# Point mutants of a minibinder against bacterial methylenetetrahydrofolate reductase

The target is bacterial methylenetetrahydrofolate reductase.

Target sequence: MRIRDRLDQKVPAMSFEFFPPKDEMGFWDLYRTIESLRPLRPDYVTVTYGAGGSTRRKTIELVSRIKSDIGLETMAHMTCVGATRDEIQTVLDELNRRGIENVLALRGDPPEGTDKFEAVEGGFRYASELVAFIKDRYRFCIGAACYPESHPESPSLRSDLDHLKRKVDAGTDFLISQLFFGNEDFYVFCERAQRIGIRVPIIAGIMPILSVRQIKRFTQMCGAKIPPDLRRRIEAVEDDPEAVRHIGMFHATRQCLDLIAHGVAGIHFYTLNRSTATRAIFQYLRTEQGGTAAP

Starting minibinder: NSSSSFKISEKVLKFVENYFKDNKEVREKLLKFLKENKGSEDKDAFILKALFFLDELEKQGLLTDSQINAIIKILRKDMKQ

A model of the two together, with the target as the first chain:
């Protein structure tokens, strides 16, 4: 199933993101996690792309086995950093041969400790070039990333939107946003994207804050803004991990309910391979709000 | 993911009966909710249902923020056992 075709039929589409585990035991734990989500009927699941050739093979194997063995639709992440066109084409050929229909086209981050990363000779510099390459040679449904919040290092919001427009025009079928904690940032972003002619569906990326440690990590790594009221409530109970967890889960669930009420195309959960909080949120959305959605 | 059912203890039910002794409507709604959701779900699923139930009662003017915090505190204590 092409994810874009699902987005054209009914909204919201619901999905979960995972990354390849390091070893075989982690692989089986992840299988159990994904199997526990299957009764809630996610529309698809995604698997991130690791650096290096050996982690590329793990991503291909994992998405293929999820689709064939579990029976859930999948999307493979594809990054172009550190890879030649031929290396990327080899991976895309294998994904196609295995019957994978959906890819998320990403540039990828430069290696840790560097602030600038040049493309490998014979590779791509931008995700838009990767999108064009895939579109020209394959029939994949192509997702791409978008960023509701301005990064502090961005030259301008308009420049970011112009780059996004070029990526969409290159053949992107839908967008998944970076995580955000204030829904107004997402709505303003979607309005601005529409004004410059971006017509593809935009899926909201959601991650609950489940610990105080995550606040520091996500504000530092992603530049994500934490709403001041949410930050104060979490900090007021920082010595009680369960209270922090419950505040974060409640906030994320309210985000999702508000997004659904605004007709969002989809909700995509960033799980970090841990499922109990995101599964509980998804269960609430499916059964307590959607379980009464019988015709 | 380790999913296990948990059961609300009698301590929580007694707390609600005593704390809302003078408010029959709220007491009955809370006891009904707690009894209907007593032991069929994991802790994360239960606490979300509870948080949204309490939020709805607050919107109706039936609970104050301090009353909600008291209920959540006893629920968290019970869930740690």
């Amino acid at each position: 199933m092409r994810i874009r075709d699902r987005l054209d039929q009914k909204v919201p589409a619901m999905s979960f993101e995972f990354f390849p585990p390091k070893d075989e035991m982690g692989f089986w734990d992840l299988y159990r996690t994904i199997e526990s989500l299957r009764p809630l009927r996610p529309d698809y699941v995604t698997v991130t792309y690791g650096a290096g050739g050996s982690t590329r093979r793990k991503t291909i194997e994992l998405v293929s086995r999820i689709k064939s063995d579990i029976g859930l639709e999948t999307m493979a992440h594809m990054t172009c950093v550190g890879a030649t066109r031929d290396e990327i084409q080899t991976v895309l050929d294998e994904l196609n041969r295995r019957g994978i229909e959906n890819v998320l086209a990403l540039r990828g981050d430069p290696p840790e400790g560097t602030d600038k990363f040049e493309a490998v000779e014979g590779g791509f510099r931008y995700a838009s070039e990767l999108v064009a390459f895939i579109k020209d040679r394959y029939r994949f449904c192509i997702g791409a990333a978008c960023y509701p919040e301005s990064h502090p290092e961005s030259p301008s919001l308009r420049s970011d939107l112009d780059h996004l427009k070029r990526k969409v025009d290159a053949g992107t079928d839908f967008l998944i946003s970076q995580l955000f904690f204030g829904n107004e940032d997402f709505y303003v972003f979607c309005e601005r994207a529409q004004r410059i002619g971006i017509r593809v569906p935009i899926i909201a990326g959601i991650m609950p804050i489940l610990s105080v440690r995550q606040i520091k990590r996500f504000t530092q790594m992603c530049g994500a803004k934490i709403p001041p009221d949410l930050r104060r409530r979490i900090e007021a109970v920082e010595d009680d991990p369960e209270a922090v967890r419950h505040i974060g889960m409640f906030h994320a669930t309210r985000q999702c309910l508000d997004l659904i009420a605004h007709g969002v195309a989809g909700i995509h959960f960033y799980t970090l391979n841990r499922s109990t909080a995101t599964r509980a949120i998804f269960q609430y959305l499916r059964t307590e709000q959607g379980g009464t959605a019988a015709p | 993911n380790s999913s296990s059912s948990f059961k609300i203890s009698e301590k929580v039910l007694k707390f609600v009966e005593n704390y809302f002794k003078d408010n029959k409507e709220v007491r009955e709604k809370l006891l009904k909710f707690l009894k209907e959701n007593k032991g069929s779900e994991d802790k994360d699923a239960f606490i979300l249902k509870a948080l949204f139930f309490l939020d709805e009662l607050e919107k109706q003017g039936l609970l104050t923020d301090s009353q909600i915090n008291a209920i959540i505190k006893i629920l968290r204590k019970d869930m740690k056992q």

All structures and binding outcomes here are predictions, with no experimental measurements behind them.

## 1. K to A at position 80

Mutating K to A at position 80 leaves predicted binding essentially unchanged. Neither side chain makes a lasting contact with the target from this site in binder helix 4, so the shortening appears to cost nothing. The starting design remains the incumbent, the best design so far and the parent of the next mutant.

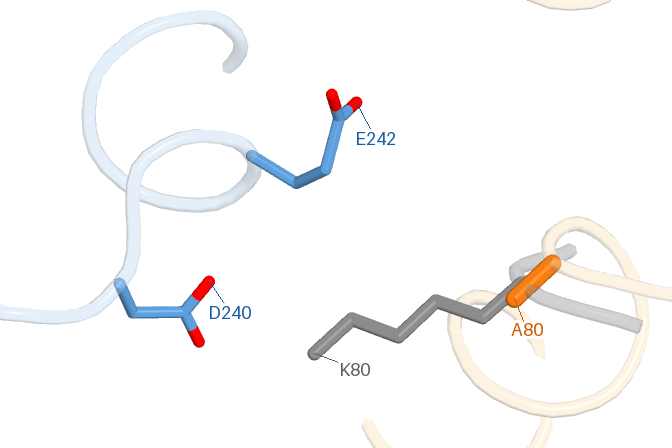
K to A at position 80, with the old side chain in gray, the new one in orange, and target D240 and E242 in blue. In every panel, a dashed line is a polar contact in that particular model; some don't hold up in repeat predictions, and the text doesn't count them.

## 2. I to L at position 47

The change from I to L at position 47 is predicted to impair binding and is dropped. I47, in binder helix 3, rests against target H246, whereas the mutant cannot be placed reliably. The two residues share size and hydrophobic character, which points to side-chain shape as the cause.

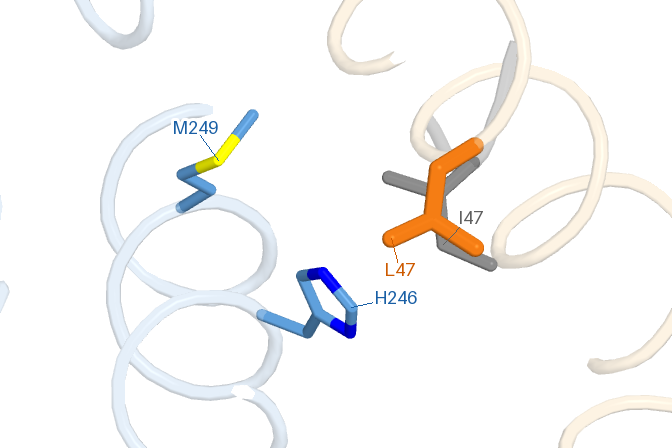
I to L at position 47, with target H246 and M249.

## 3. E to V at position 41

Predicted affinity holds about level on mutating E to V at position 41. Binder E41, in a loop, only grazes target Q283, and valine finds no consistent partner. The site seems peripheral, and the incumbent stays.

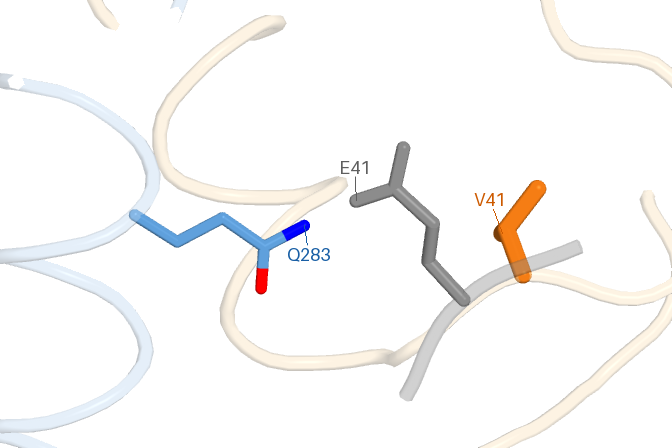
E to V at position 41, with target Q283.

## 4. D to F at position 42

Changing D to F at position 42 makes no appreciable difference to predicted binding. This binder loop residue trades a salt bridge with target R279 for packing against R279 and A280. The two interactions may be of similar worth, and the mutation is not kept.

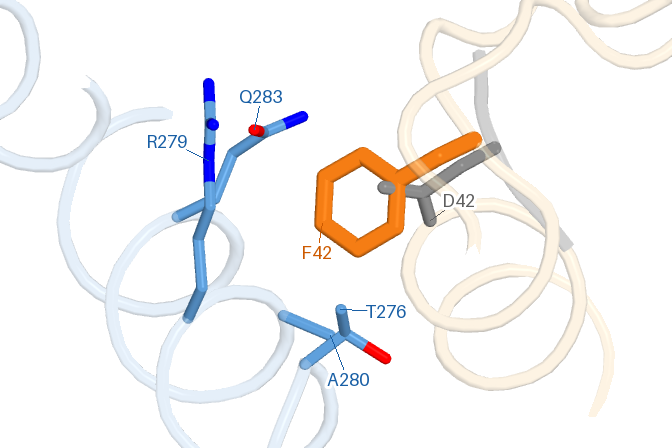
D to F at position 42, with target T276, R279, A280 and Q283.

## 5. I to F at position 68

Mutating I to F at position 68 brings a large predicted gain. I68, in binder helix 4, has no stable target contact, but the phenylalanine reaches target R233, and aromatic rings pair well with arginine. Binder D55 and E58 also form salt bridges with R233, and binder L48 adds contact with target F250. Together these seem to outweigh the lost hydrogen bonds from binder D44 and R76 to target T276 and H246, respectively. The mutant becomes the incumbent.

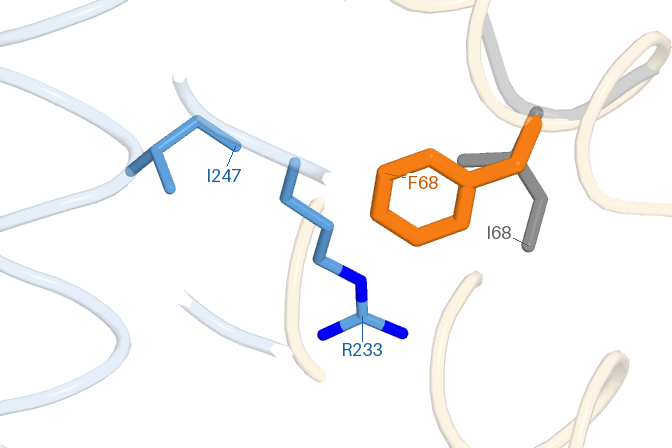
I to F at position 68, with target R233 and I247 and the old binder overlaid on the new pose.

## 6. L to I at position 48

With L to I at position 48, predicted affinity decreases sharply. From binder helix 3, L48 nestles among target M249, F250, A280 and Y284. Isoleucine branches closer to the backbone and may fit this hydrophobic patch poorly, though the mutant's placement is too uncertain to confirm that. The incumbent stands.

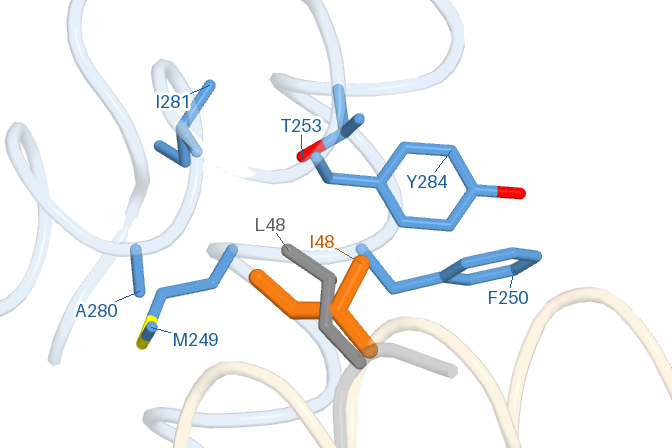
L to I at position 48, with target M249, F250, A280 and Y284.

## 7. K to I at position 80

The mutant carrying K to I at position 80 is inferior by the score and is set aside. Binder K80 now brushes target D240; isoleucine loses that touch, while binder D44 gains a hydrogen bond to target H246. Alanine was tolerated in the starting design, so the charge may matter only once it lies near D240.

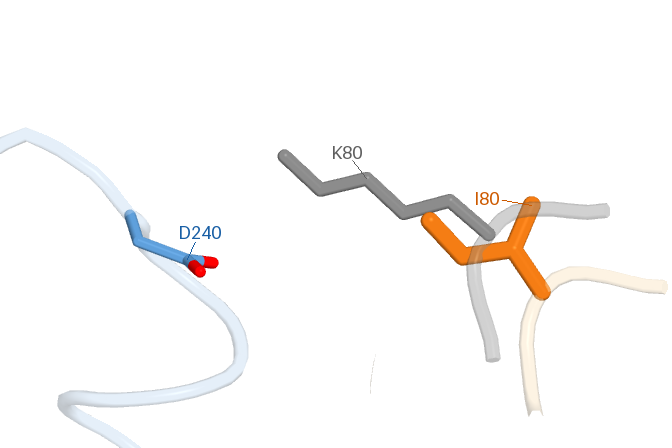
K to I at position 80, with target D240.

## 8. L to P at position 48

A large predicted loss follows from L to P at position 48, and leucine is retained. No dependable bound arrangement emerges. Proline probably cannot replace leucine against target M249, F250, A280 and Y284, and its lack of a backbone amide hydrogen may also distort binder helix 3.

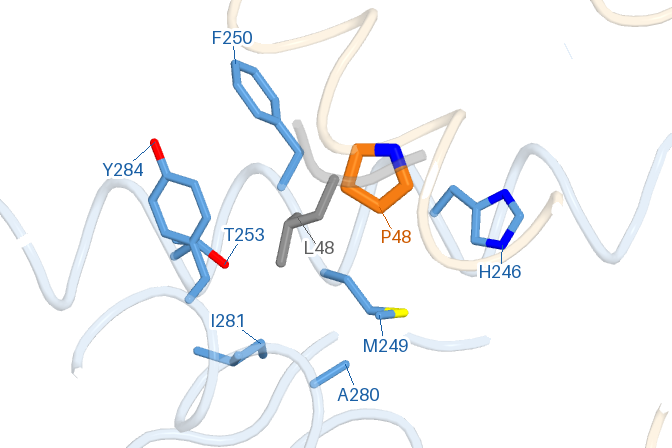
L to P at position 48, with target H246, M249, F250, A280 and Y284.

## 9. F to W at position 52

Changing F to W at position 52 is predicted to impair binding severely. F52, in binder helix 3, sits among target F250, T253, R254, L257 and Y284. The mutant's binding mode is unresolved, but the larger indole may be too bulky for this space. Phenylalanine stays.

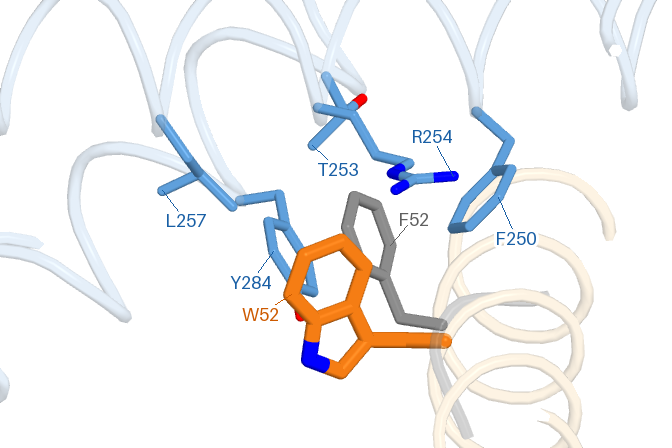
F to W at position 52, with target F250, T253, R254, L257 and Y284.

## 10. K to H at position 73

Predicted affinity decreases greatly with K to H at position 73, which is discarded. K73, in binder helix 4, only skims target A236, and histidine holds no contact. The effect may be indirect: binder F68 leaves target R233, and binder R76 gives up its salt bridge to target D240 and its contact with E242, hydrogen bonding to target H246 instead.

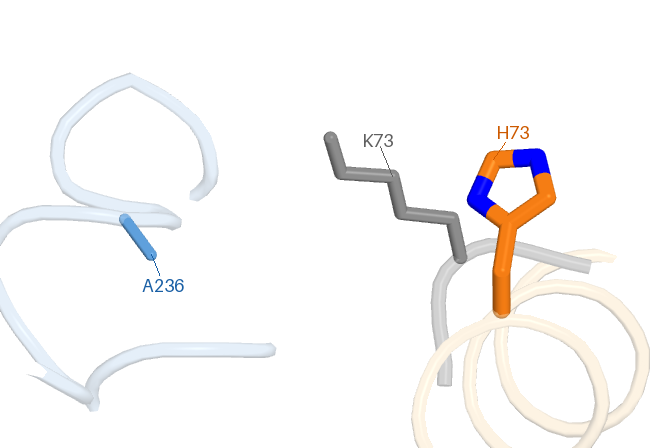
K to H at position 73, with target A236.

## 11. D to Q at position 42

Mutating D to Q at position 42 gives a design far inferior by the score. Binder D42 now lies at the fringe of target R279 and Q283. Glutamine hydrogen bonds to R279, as binder R76 does to target H246, but binder D55 and E58 lose their bridges to target R233, and binder L48 loses target F250. Since phenylalanine was tolerated in the starting design, this rearrangement seems a likelier cause than charge removal alone. The incumbent is unchanged.

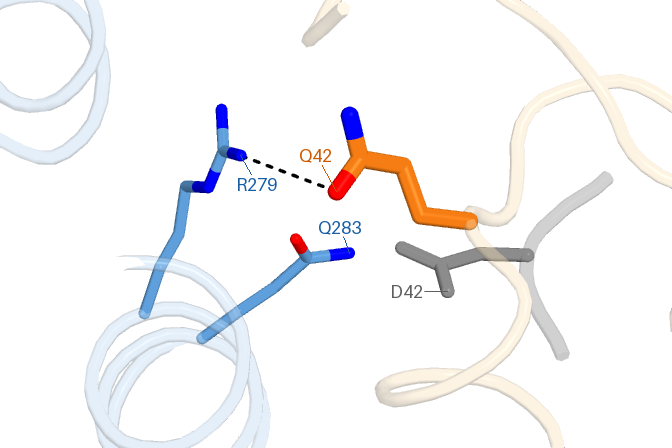
D to Q at position 42, with target R279 and Q283.

## 12. D to N at position 55

The mutation D to N at position 55 produces a steep predicted loss and is rejected. Both residues lean on target F250 from binder helix 3, but the neutral amide cannot keep the salt bridge to target R233. Their similar shapes suggest that charge is what counts. New contacts from binder D44 to target H246 and binder R76 to target D240 do not compensate.

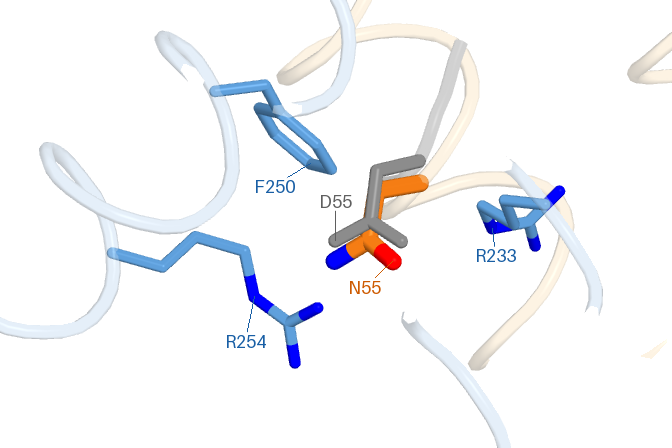
D to N at position 55, with target R233, F250 and R254.

## 13. K to Q at position 59

Changing K to Q at position 59 is predicted to impair binding strongly, so lysine stays. K59, in binder helix 3, lies near the like-charged target R254; glutamine has no steady partner and should relieve that repulsion. Binder D44 and R76 regain their original hydrogen bonds, but the salt bridges to target R233 disappear, as does the contact of binder L48 with target F250. The local contacts do not explain this shift.

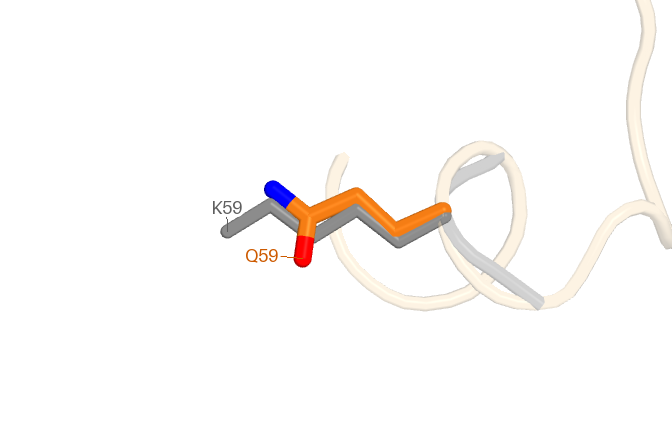
K to Q at position 59, with the old binder overlaid on the new pose and no target residue near enough to draw.

## 14. F to D at position 52

On mutating F to D at position 52, predicted affinity decreases steeply. The ring that met target F250, L257 and Y284 is gone, and the mutant has no trustworthy placement. A short, charged side chain is presumably costly to bury in these largely nonpolar surroundings. The incumbent is kept.

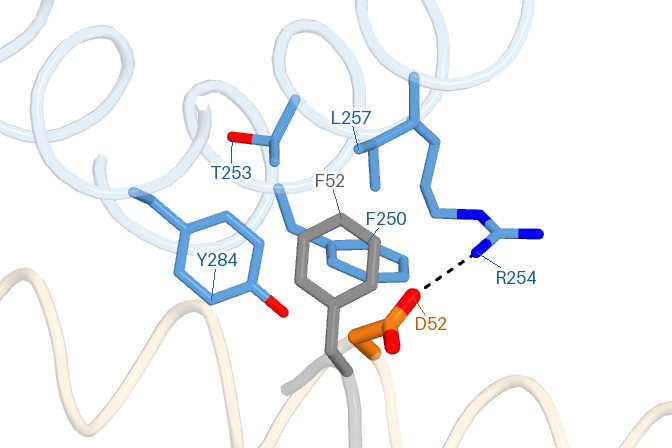
F to D at position 52, with target F250, T253, R254, L257 and Y284.

## 15. I to M at position 47

The change from I to M at position 47 is predicted to improve binding. Methionine preserves the contact with target H246, and its flexible, unbranched chain may settle where leucine, in the starting design, could not. Binder D44 gains a hydrogen bond to H246, and binder D55 and K80 form salt bridges with target R254 and D240, respectively, although binder K49 parts from target Y284. This mutant, carrying M47 and F68, becomes the incumbent.

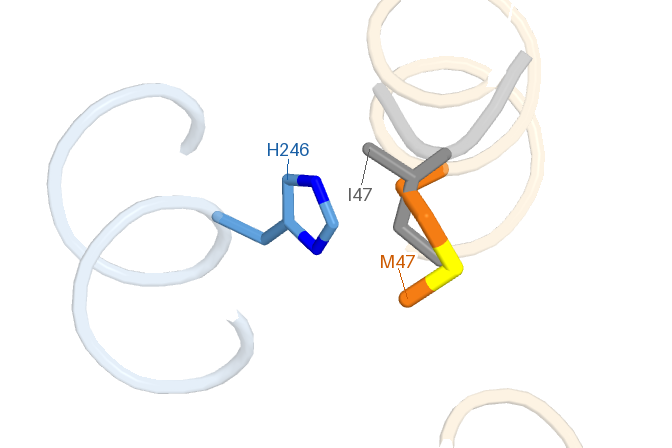
I to M at position 47, with target H246.

## 16. L to T at position 51

A large predicted loss accompanies L to T at position 51, which is not adopted. L51, in binder helix 3, spans target H246, I247 and F250, whereas the smaller, more polar threonine reaches only F250. Reduced hydrophobic coverage is the likely cause. Binder K80 also loses its bridge to target D240, though binder D44 no longer sits near the like-charged target E242.

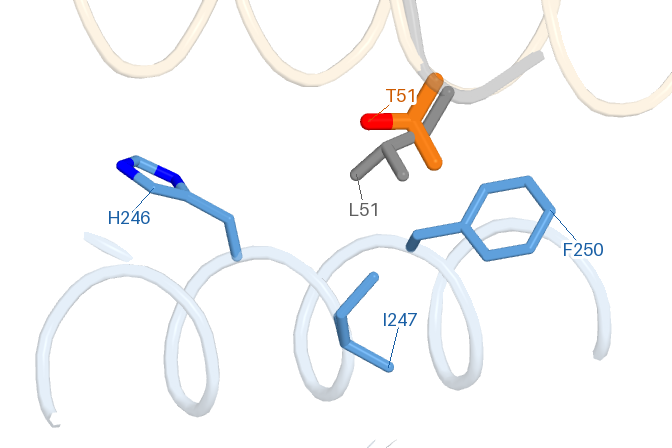
L to T at position 51, with target H246, I247 and F250.

## Final design and target preferences

The best design combines I to F at position 68 with I to M at position 47. It is far superior to the start by the score, and its interface is modelled with confidence.

Final sequence: NSSSSFKISEKVLKFVENYFKDNKEVREKLLKFLKENKGSEDKDAFMLKALFFLDELEKQGLLTDSQFNAIIKILRKDMKQ

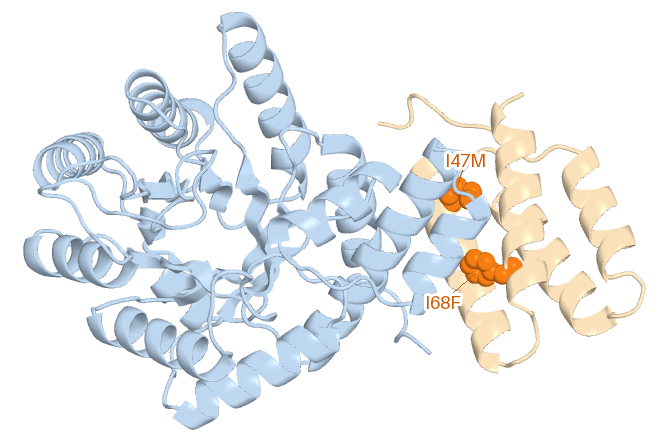
The final complex, with the target in pale blue, the binder in pale orange, and binder M47 and F68 as orange spheres.

The predictions favor a closely fitted hydrophobic face on binder helix 3, with leucines at 48 and 51 and phenylalanine at 52 gathered around target F250, and methionine at 47 against target H246. Beside this core, they favor engaging target R233 with an aromatic ring at binder position 68 and acidic residues at 55 and 58. Basic residues at binder positions 76 and 80 complement target D240, and binder D44 pairs with target R245, although 44, 58 and 76 were never mutated.

The changes to avoid, by these predictions, are altered branching or proline at binder position 48, leucine at 47, a small polar residue at 51, extra bulk or negative charge at 52, and loss of the charge at 55. Peripheral binder positions 42, 59 and 73 also call for care, since large predicted losses there coincide with lost contacts to target R233.